Binder variants against an ethanolamine utilization protein

The target is an ethanolamine utilization protein from Eubacteriales.

Target sequence: MTLEWRGRTLVITWLPVASMGRLAACAPQTAAETEVLAALLAGARVRVGREALEYRRYRRTAPLGIYQKCAGLERRLREMGICVAGTGGR

Starting binder: MSEERRLSRAGRIVLRILRELRRRAREEGDAKARTFYENFRSLLADAQDMDDIEMLADMMSAHAARHFGL

This is the structural model for those sequences.
């Protein structure tokens, strides 16, 4: 998982499936995952572009079951306050 | 009266695939079609904007072709 601060917004520039799972469980293992959770708890804005979500690259080929599981993790992260949008989206 | 005429191309693709999978599940008793239909409905419910609908249409088209010959 990779991050970049853009002003007061923490942008997740690459979000692997494993990091999605750990974030959703509040069980960080990396400094980047810890920083994302700390930013959310501090009320900072956290964003991820759809193109940065690793699992969406496999939408055409992954078995539907694992894809659906990943989509559920994305929904959980949105409920935790992560904004999921396109690079130019608002 | 048809909402399909007011939808984007991606939206029309999504609805067409859902309609055919529902028909196979109900009229032919196709359990695989029912499972795909329910999962696609769940993904559609999570769509936030038209970019999500376009991605869903692309994803659904690939699976519909592979698993159902659509």
């Amino acid at each position: 998982m990779t991050l970049e601060w853009r002003g007061r917004t923490l942008v997740i520039t690459w979000l692997p499936v494993a990091s999605m799972g750990r974030l959703a469980a509040c069980a960080p293992q990396t400094a980047a995952e810890t920083e994302v959770l700390a930013a959310l708890l501090a009320g900072a804005r956290v964003r991820v572009g759809r193109e940065a979500l690793e699992y969406r690259r496999y939408r055409r080929t992954a078995p539907l079951g694992i894809y659906q599981k990943c989509a559920g993790l994305e929904r959980r992260l949105r409920e935790m306050g992560i904004c999921v949008a396109g690079t130019g989206g608002r | 009266m048809s909402e399909e005429r007011r939808l984007s191309r991606a939206g029309r693709i999504v609805l067409r695939i859902l309609r055919e999978l529902r028909r196979r599940a109900r009229e032919e008793g196709d359990a695989k079609a029912r499972t795909f239909y329910e999962n696609f409905r769940s993904l559609l419910a999570d769509a936030q904007d038209m970019d999500d609908i376009e991605m869903l249409a692309d994803m659904m088209s690939a699976h519909a072709a592979r698993h159902f010959g659509l």

All structures and outcomes here are computed predictions, with no measured affinities behind them.

Problem: The binder's Asn39, in helix 2, rests against target Leu64 and Gln68. Is predicted binding tighter or looser after N39G?

Solution: Much tighter. Gly39 only grazes those residues, so removing the side chain may let the two helices fit together more comfortably. This variant becomes the incumbent, the design on which further mutations are made.

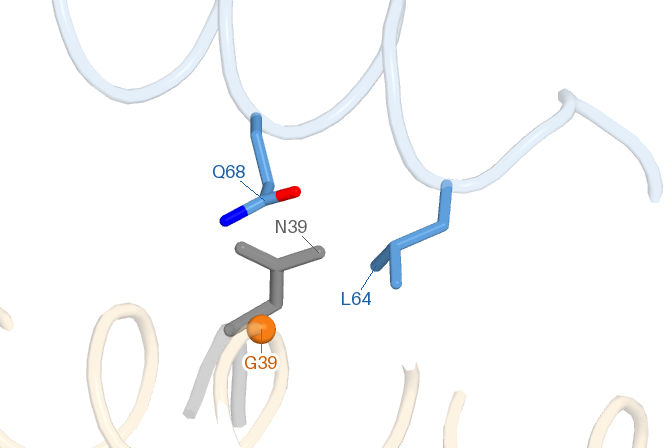
N39G beside target Leu64 and Gln68, with the old side chain gray, the new residue orange and target residues blue. In every panel, a dashed line is a polar contact in that particular model; only those that persist from model to model count as bonds in the text.

Problem: Asp49, in a binder loop, forms a salt bridge with target Arg50. Is D49N predicted to be affinity-enhancing, affinity-reducing or affinity-neutral?

Solution: Strongly affinity-reducing. Asn49 merely brushes target Arg50 and Gly86. Since the amide is about the size of the acid, the lost charge is the likely cause. Asp49 stays.

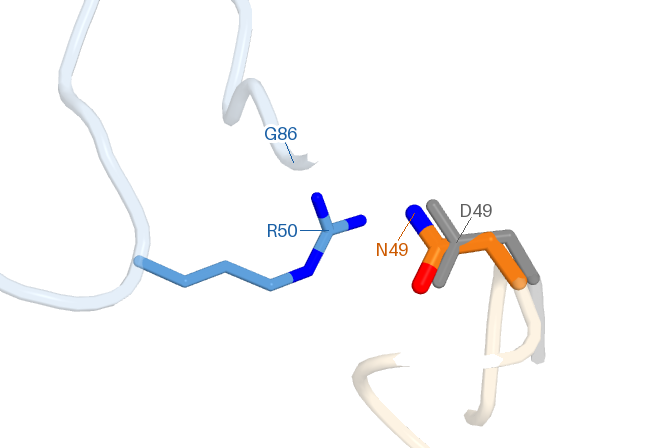
D49N with target Arg50 and Gly86.

Problem: Asp51, in the binder's helix 3, makes only glancing contact with target Arg50. Does D51N reduce the binder's hold?

Solution: No, the predicted hold is about the same. Asn51 lies against that arginine, and the original charge apparently contributes little. The incumbent is unchanged.

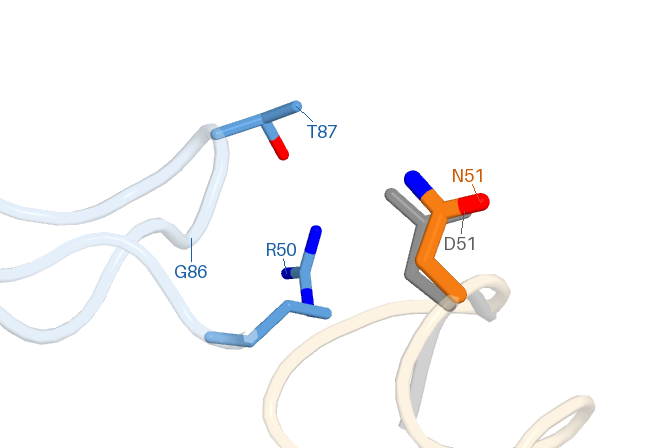
D51N near target Arg50, Gly86 and Thr87.

Problem: Is binding enhanced by D49P, which replaces the loop aspartate paired with target Arg50?

Solution: No, predicted binding is greatly diminished, and the variant is dropped. No reliable bound arrangement emerges. Proline removes the charge and may also distort the loop.

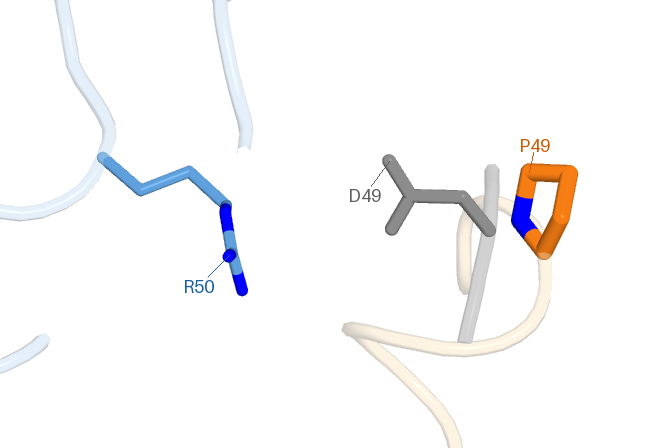
D49P beside target Arg50.

Problem: Binder Leu7 (helix 1) and Ser61 (helix 3) have no consistent target contact, while Asp51 skims target Arg50. Tighter or looser after L7R, D51E and S61Q together?

Solution: Tighter, by prediction, and all three enter the incumbent. Glu51 lies along target Arg50 and forms a salt bridge with it, while binder Arg7 and Gln61 find no lasting partner. Glutamate's longer reach may help, but no single mutation can take the credit.

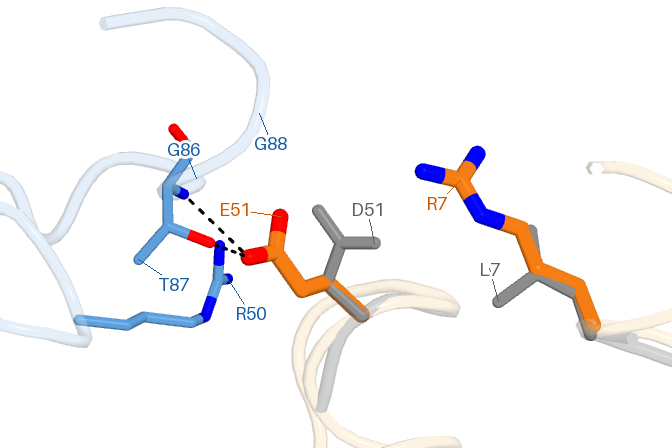
D51E and L7R, with target Arg50, Gly86, Thr87 and Gly88.

Problem: Binder Arg66, in helix 3, hydrogen-bonds to the backbone of target Arg60. How should R66G be categorised?

Solution: Roughly affinity-neutral in the prediction. Gly66 keeps no regular contact with the target, suggesting that the hydrogen bond is dispensable. The incumbent retains Arg66.

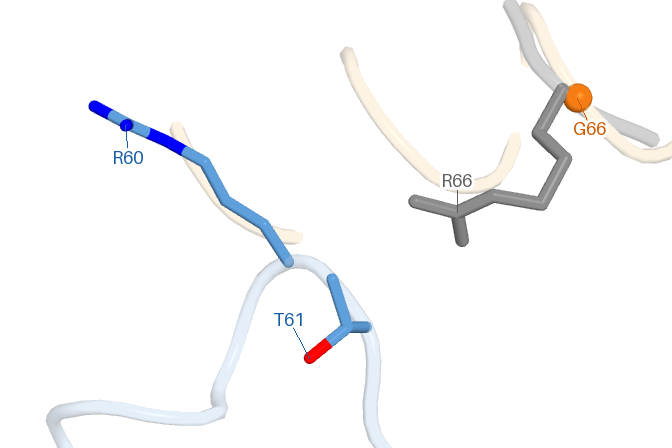
R66G near target Arg60 and Thr61.

Problem: In the binder's helix 3, Met55 touches target Arg50, Arg56 and Arg59, Met59 touches target Arg59 and Tyr67, and His63 hydrogen-bonds to the target's Arg59 backbone. Do M55E, M59L and H63N together reduce the hold?

Solution: Yes, the modelled hold is reduced, so none is kept. Glu55 forms a salt bridge with target Arg56, Leu59 keeps methionine's partners, and Asn63 bonds to the backbone of target Ala62 and Leu64. Binder Leu43 shifts from target Tyr67 to Gln68, and binder Arg66 loses its hydrogen bond. The new polar contacts may not make up for the altered packing.

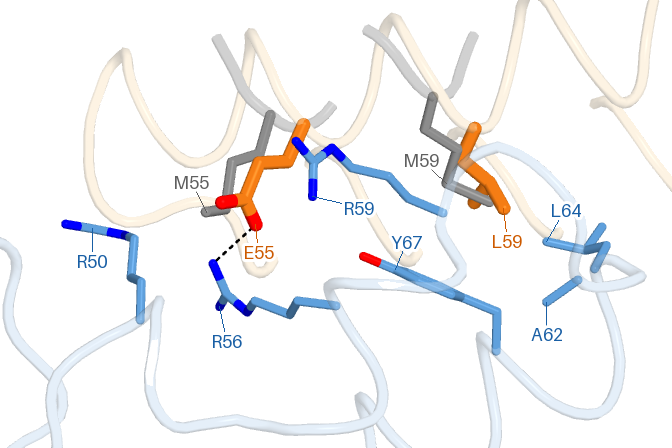
M55E and M59L among target Arg50, Arg56, Arg59 and Tyr67.

Problem: Binder Gly39 grazes target Leu64 and Gln68, Asp49 pairs with target Arg50, and Arg66 bonds to the target's Arg60 backbone. Is binding enhanced by combining G39I, D49Q and R66S?

Solution: No, computed binding is sharply diminished, and the incumbent stands. Ile39 presses on both target neighbours, Gln49 offers target Arg50 a hydrogen bond in place of the salt bridge, and Ser66 disengages. Added bulk at 39 and lost charge at 49 both fit earlier results, though their shares cannot be separated.

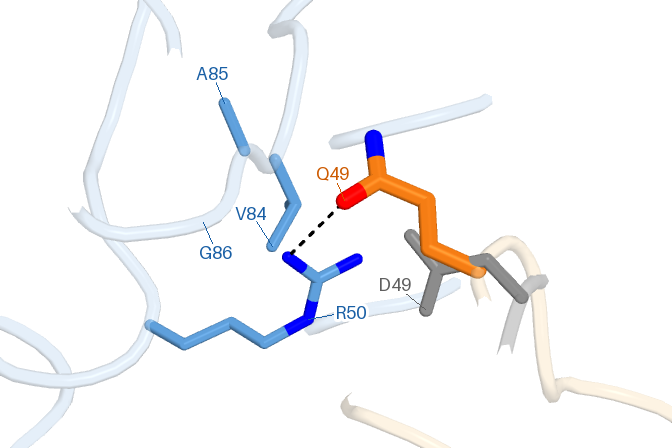
D49Q with target Arg50, Val84, Ala85 and Gly86.

Problem: Binder Glu51 pairs with target Arg50, Asp58 in helix 3 forms salt bridges with target Arg59 and Arg60, and binder Arg66 bonds to the latter's backbone. Tighter or looser after E51S, D58E and R66D?

Solution: Looser, as modelled, so the variant is set aside. Ser51 touches target Arg50 without a salt bridge, Glu58 pairs only with target Arg59, and Asp66 has no stable partner. Losing the grip on target Arg60 is one plausible cause.

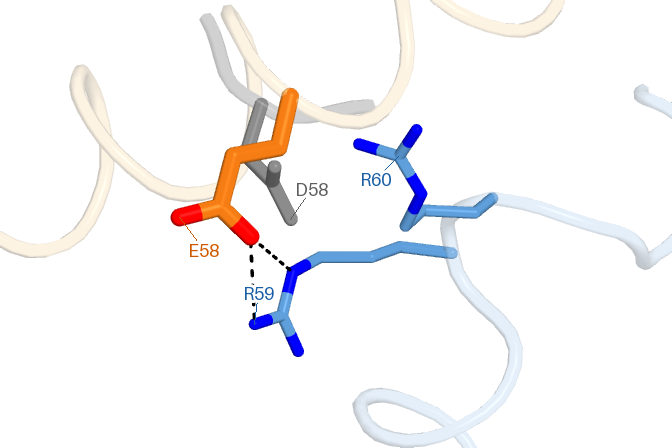
D58E beside target Arg59 and Arg60.

Problem: Binder Leu43 in helix 2 leans on target Tyr67, loop residue Gln48 on target Arg78, and Met59 on target Arg59 and Tyr67. Is the combination of L43V, Q48E and M59Q affinity-enhancing, reducing or neutral?

Solution: It is predicted to be severely affinity-reducing and is discarded. The binder cannot be placed with confidence, so contacts offer no explanation. A shorter valine and a polar glutamine might cover target Tyr67 poorly.

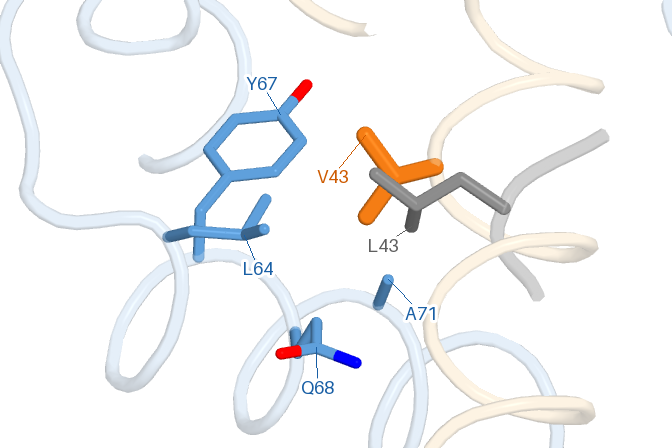
L43V with target Leu64, Tyr67, Gln68 and Ala71.

Problem: Phe40, in the binder's helix 2, sits against target Leu64. Does F40I weaken the hold?

Solution: Yes, the expected hold is far weaker, and no dependable complex emerges. Isoleucine is also hydrophobic, so the ring's size and flat shape probably matter, either for the contact or for the binder's fold. Phe40 stays.

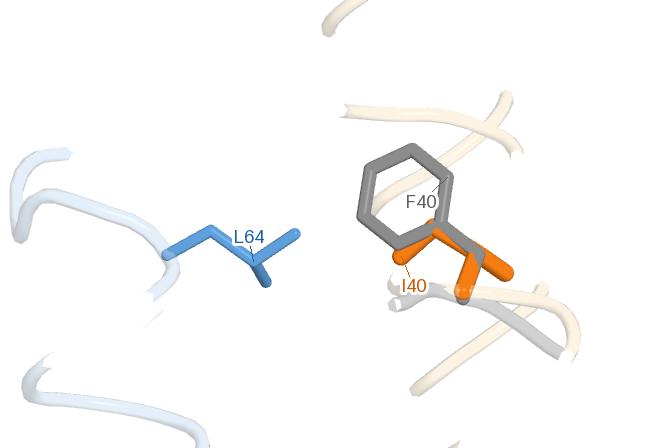
F40I beside target Leu64.

Problem: Binder His63 hydrogen-bonds to the backbone of target Arg59. Is binding enhanced by H63F?

Solution: No, predicted binding is much diminished. Phe63 lies against target Arg60 and Leu64, but its ring cannot make the hydrogen bond, which suggests that this site prefers a polar group. His63 is retained.

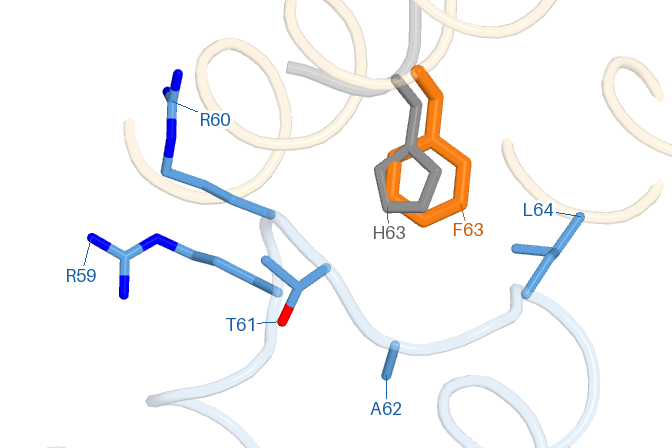
H63F among target Arg59, Arg60, Ala62 and Leu64.

Problem: Binder Asp46 (helix 2) pairs with target Arg75, Asp52 (helix 3) pairs with target Arg50 and Arg56, and Met59 contacts target Arg59 and Tyr67. Tighter or looser after D46Q, D52T and M59Q?

Solution: Far looser in the prediction, leaving the incumbent in place. The bound position is too uncertain to assign contacts. Removing acids that face arginines probably hurts, although M59Q may contribute too.

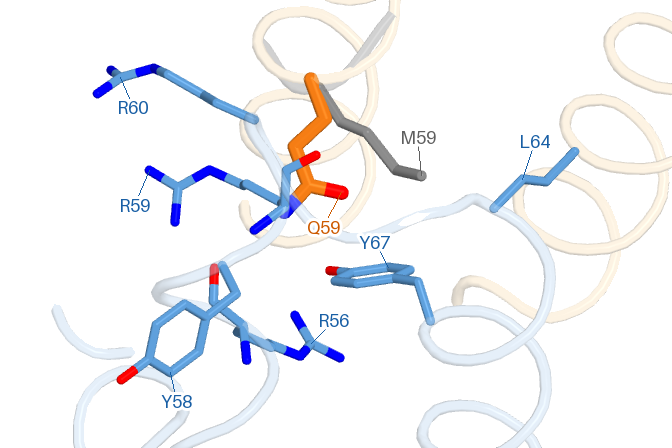
M59Q near target Arg56, Arg59 and Tyr67, with the variant overlaid on the incumbent's pose.

Problem: Binder Asp49 and Glu51 both pair with target Arg50, and Arg66 bonds to the target's Arg60 backbone. Which category fits D49V, E51I and R66G together?

Solution: Strongly affinity-reducing, as computed, and none carries forward. No trustworthy docking emerges. R66G alone is tolerated, so suspicion falls on swapping the two acids for hydrophobic residues, particularly at 49.

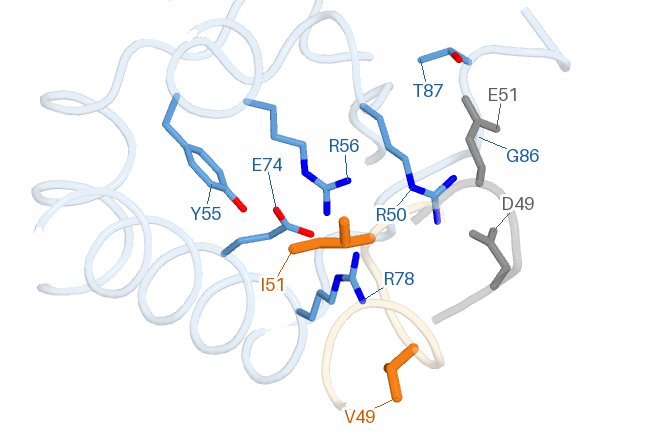
E51I and D49V near target Arg50, Arg56 and Arg78, with the variant overlaid on the incumbent's pose.

Problem: Binder Met59 nestles against target Arg59 and Tyr67. Does M59F reduce the hold?

Solution: Yes, the predicted hold is reduced. Phe59 keeps both partners and adds target Leu64, but binder His63 loses its backbone hydrogen bond, and the binder's Glu51 comes close to the target's like-charged Glu51. The rigid ring may shift an interface that flexible methionine accommodates. Met59 stays.

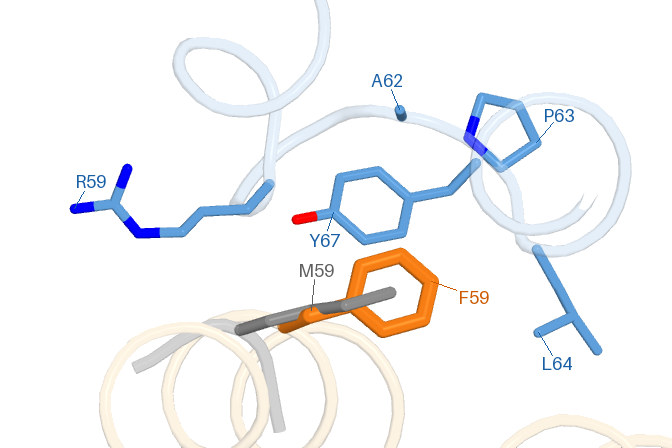
M59F with target Arg59, Pro63, Leu64 and Tyr67.

Problem: Binder Asp52 forms salt bridges with target Arg50 and Arg56. Is binding enhanced by D52N?

Solution: No, modelled binding is greatly diminished. Asn52 still hydrogen-bonds to both arginines, while binder Met55 slips off target Arg50. Neutral hydrogen bonds seem a poor substitute for charge here, and Asp52 remains.

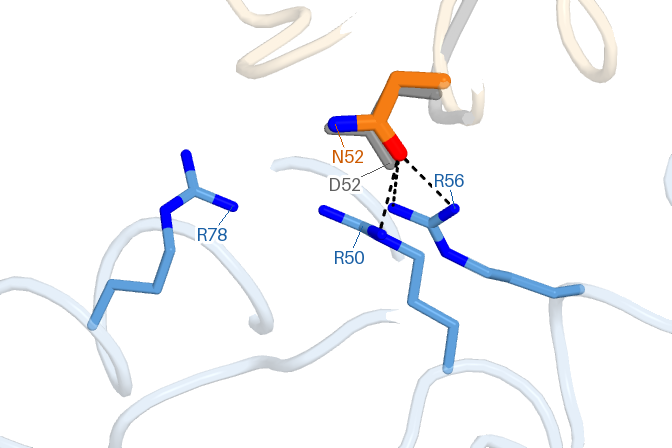
D52N among target Arg50, Arg56 and Arg78.

Problem: Binder Glu51 lies along target Arg50 and pairs with its charge. Tighter or looser after E51Y?

Solution: Neither, really, by prediction, so the incumbent stands. Tyr51 rests on that arginine without a salt bridge, and binder Met55 loses touch with it. Packing by the ring may compensate for the missing charge.

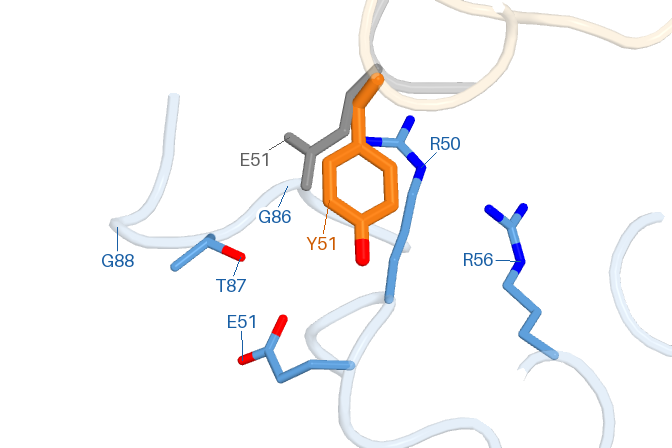
E51Y near the target's Arg50, Glu51 and Arg56.

The best design overall carries L7R, N39G, D51E and S61Q. It is predicted to bind far better than the start, with a confidently modelled interface.

Final sequence: MSEERRRSRAGRIVLRILRELRRRAREEGDAKARTFYEGFRSLLADAQDMEDIEMLADMMQAHAARHFGL

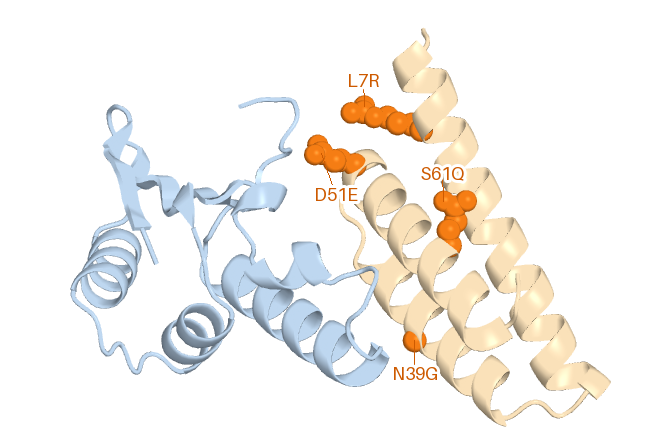
The final complex, with the target pale blue, the binder pale orange and side chains that differ from the start as orange spheres.

The predictions favor a binder that meets this target's arginines with acids. The clearest cases are binder Asp49, facing target Arg50, and Asp52, facing target Arg50 and Arg56. Binder Asp46 and Asp58 also form salt bridges, though they are changed only alongside other residues. Binder positions 51 and 66 are more forgiving.

Around target Leu64 and Tyr67, the predictions favor closely fitted packing, with the binder supplying glycine at 39, phenylalanine at 40 and flexible methionine at 59. Its Phe36 and Leu43 add hydrophobic contact, and its His63 provides a polar link to the target backbone. They argue against neutralising binder positions 49 or 52, adding bulk at 39, trading the ring at 40 for isoleucine, or placing phenylalanine at 59 or 63.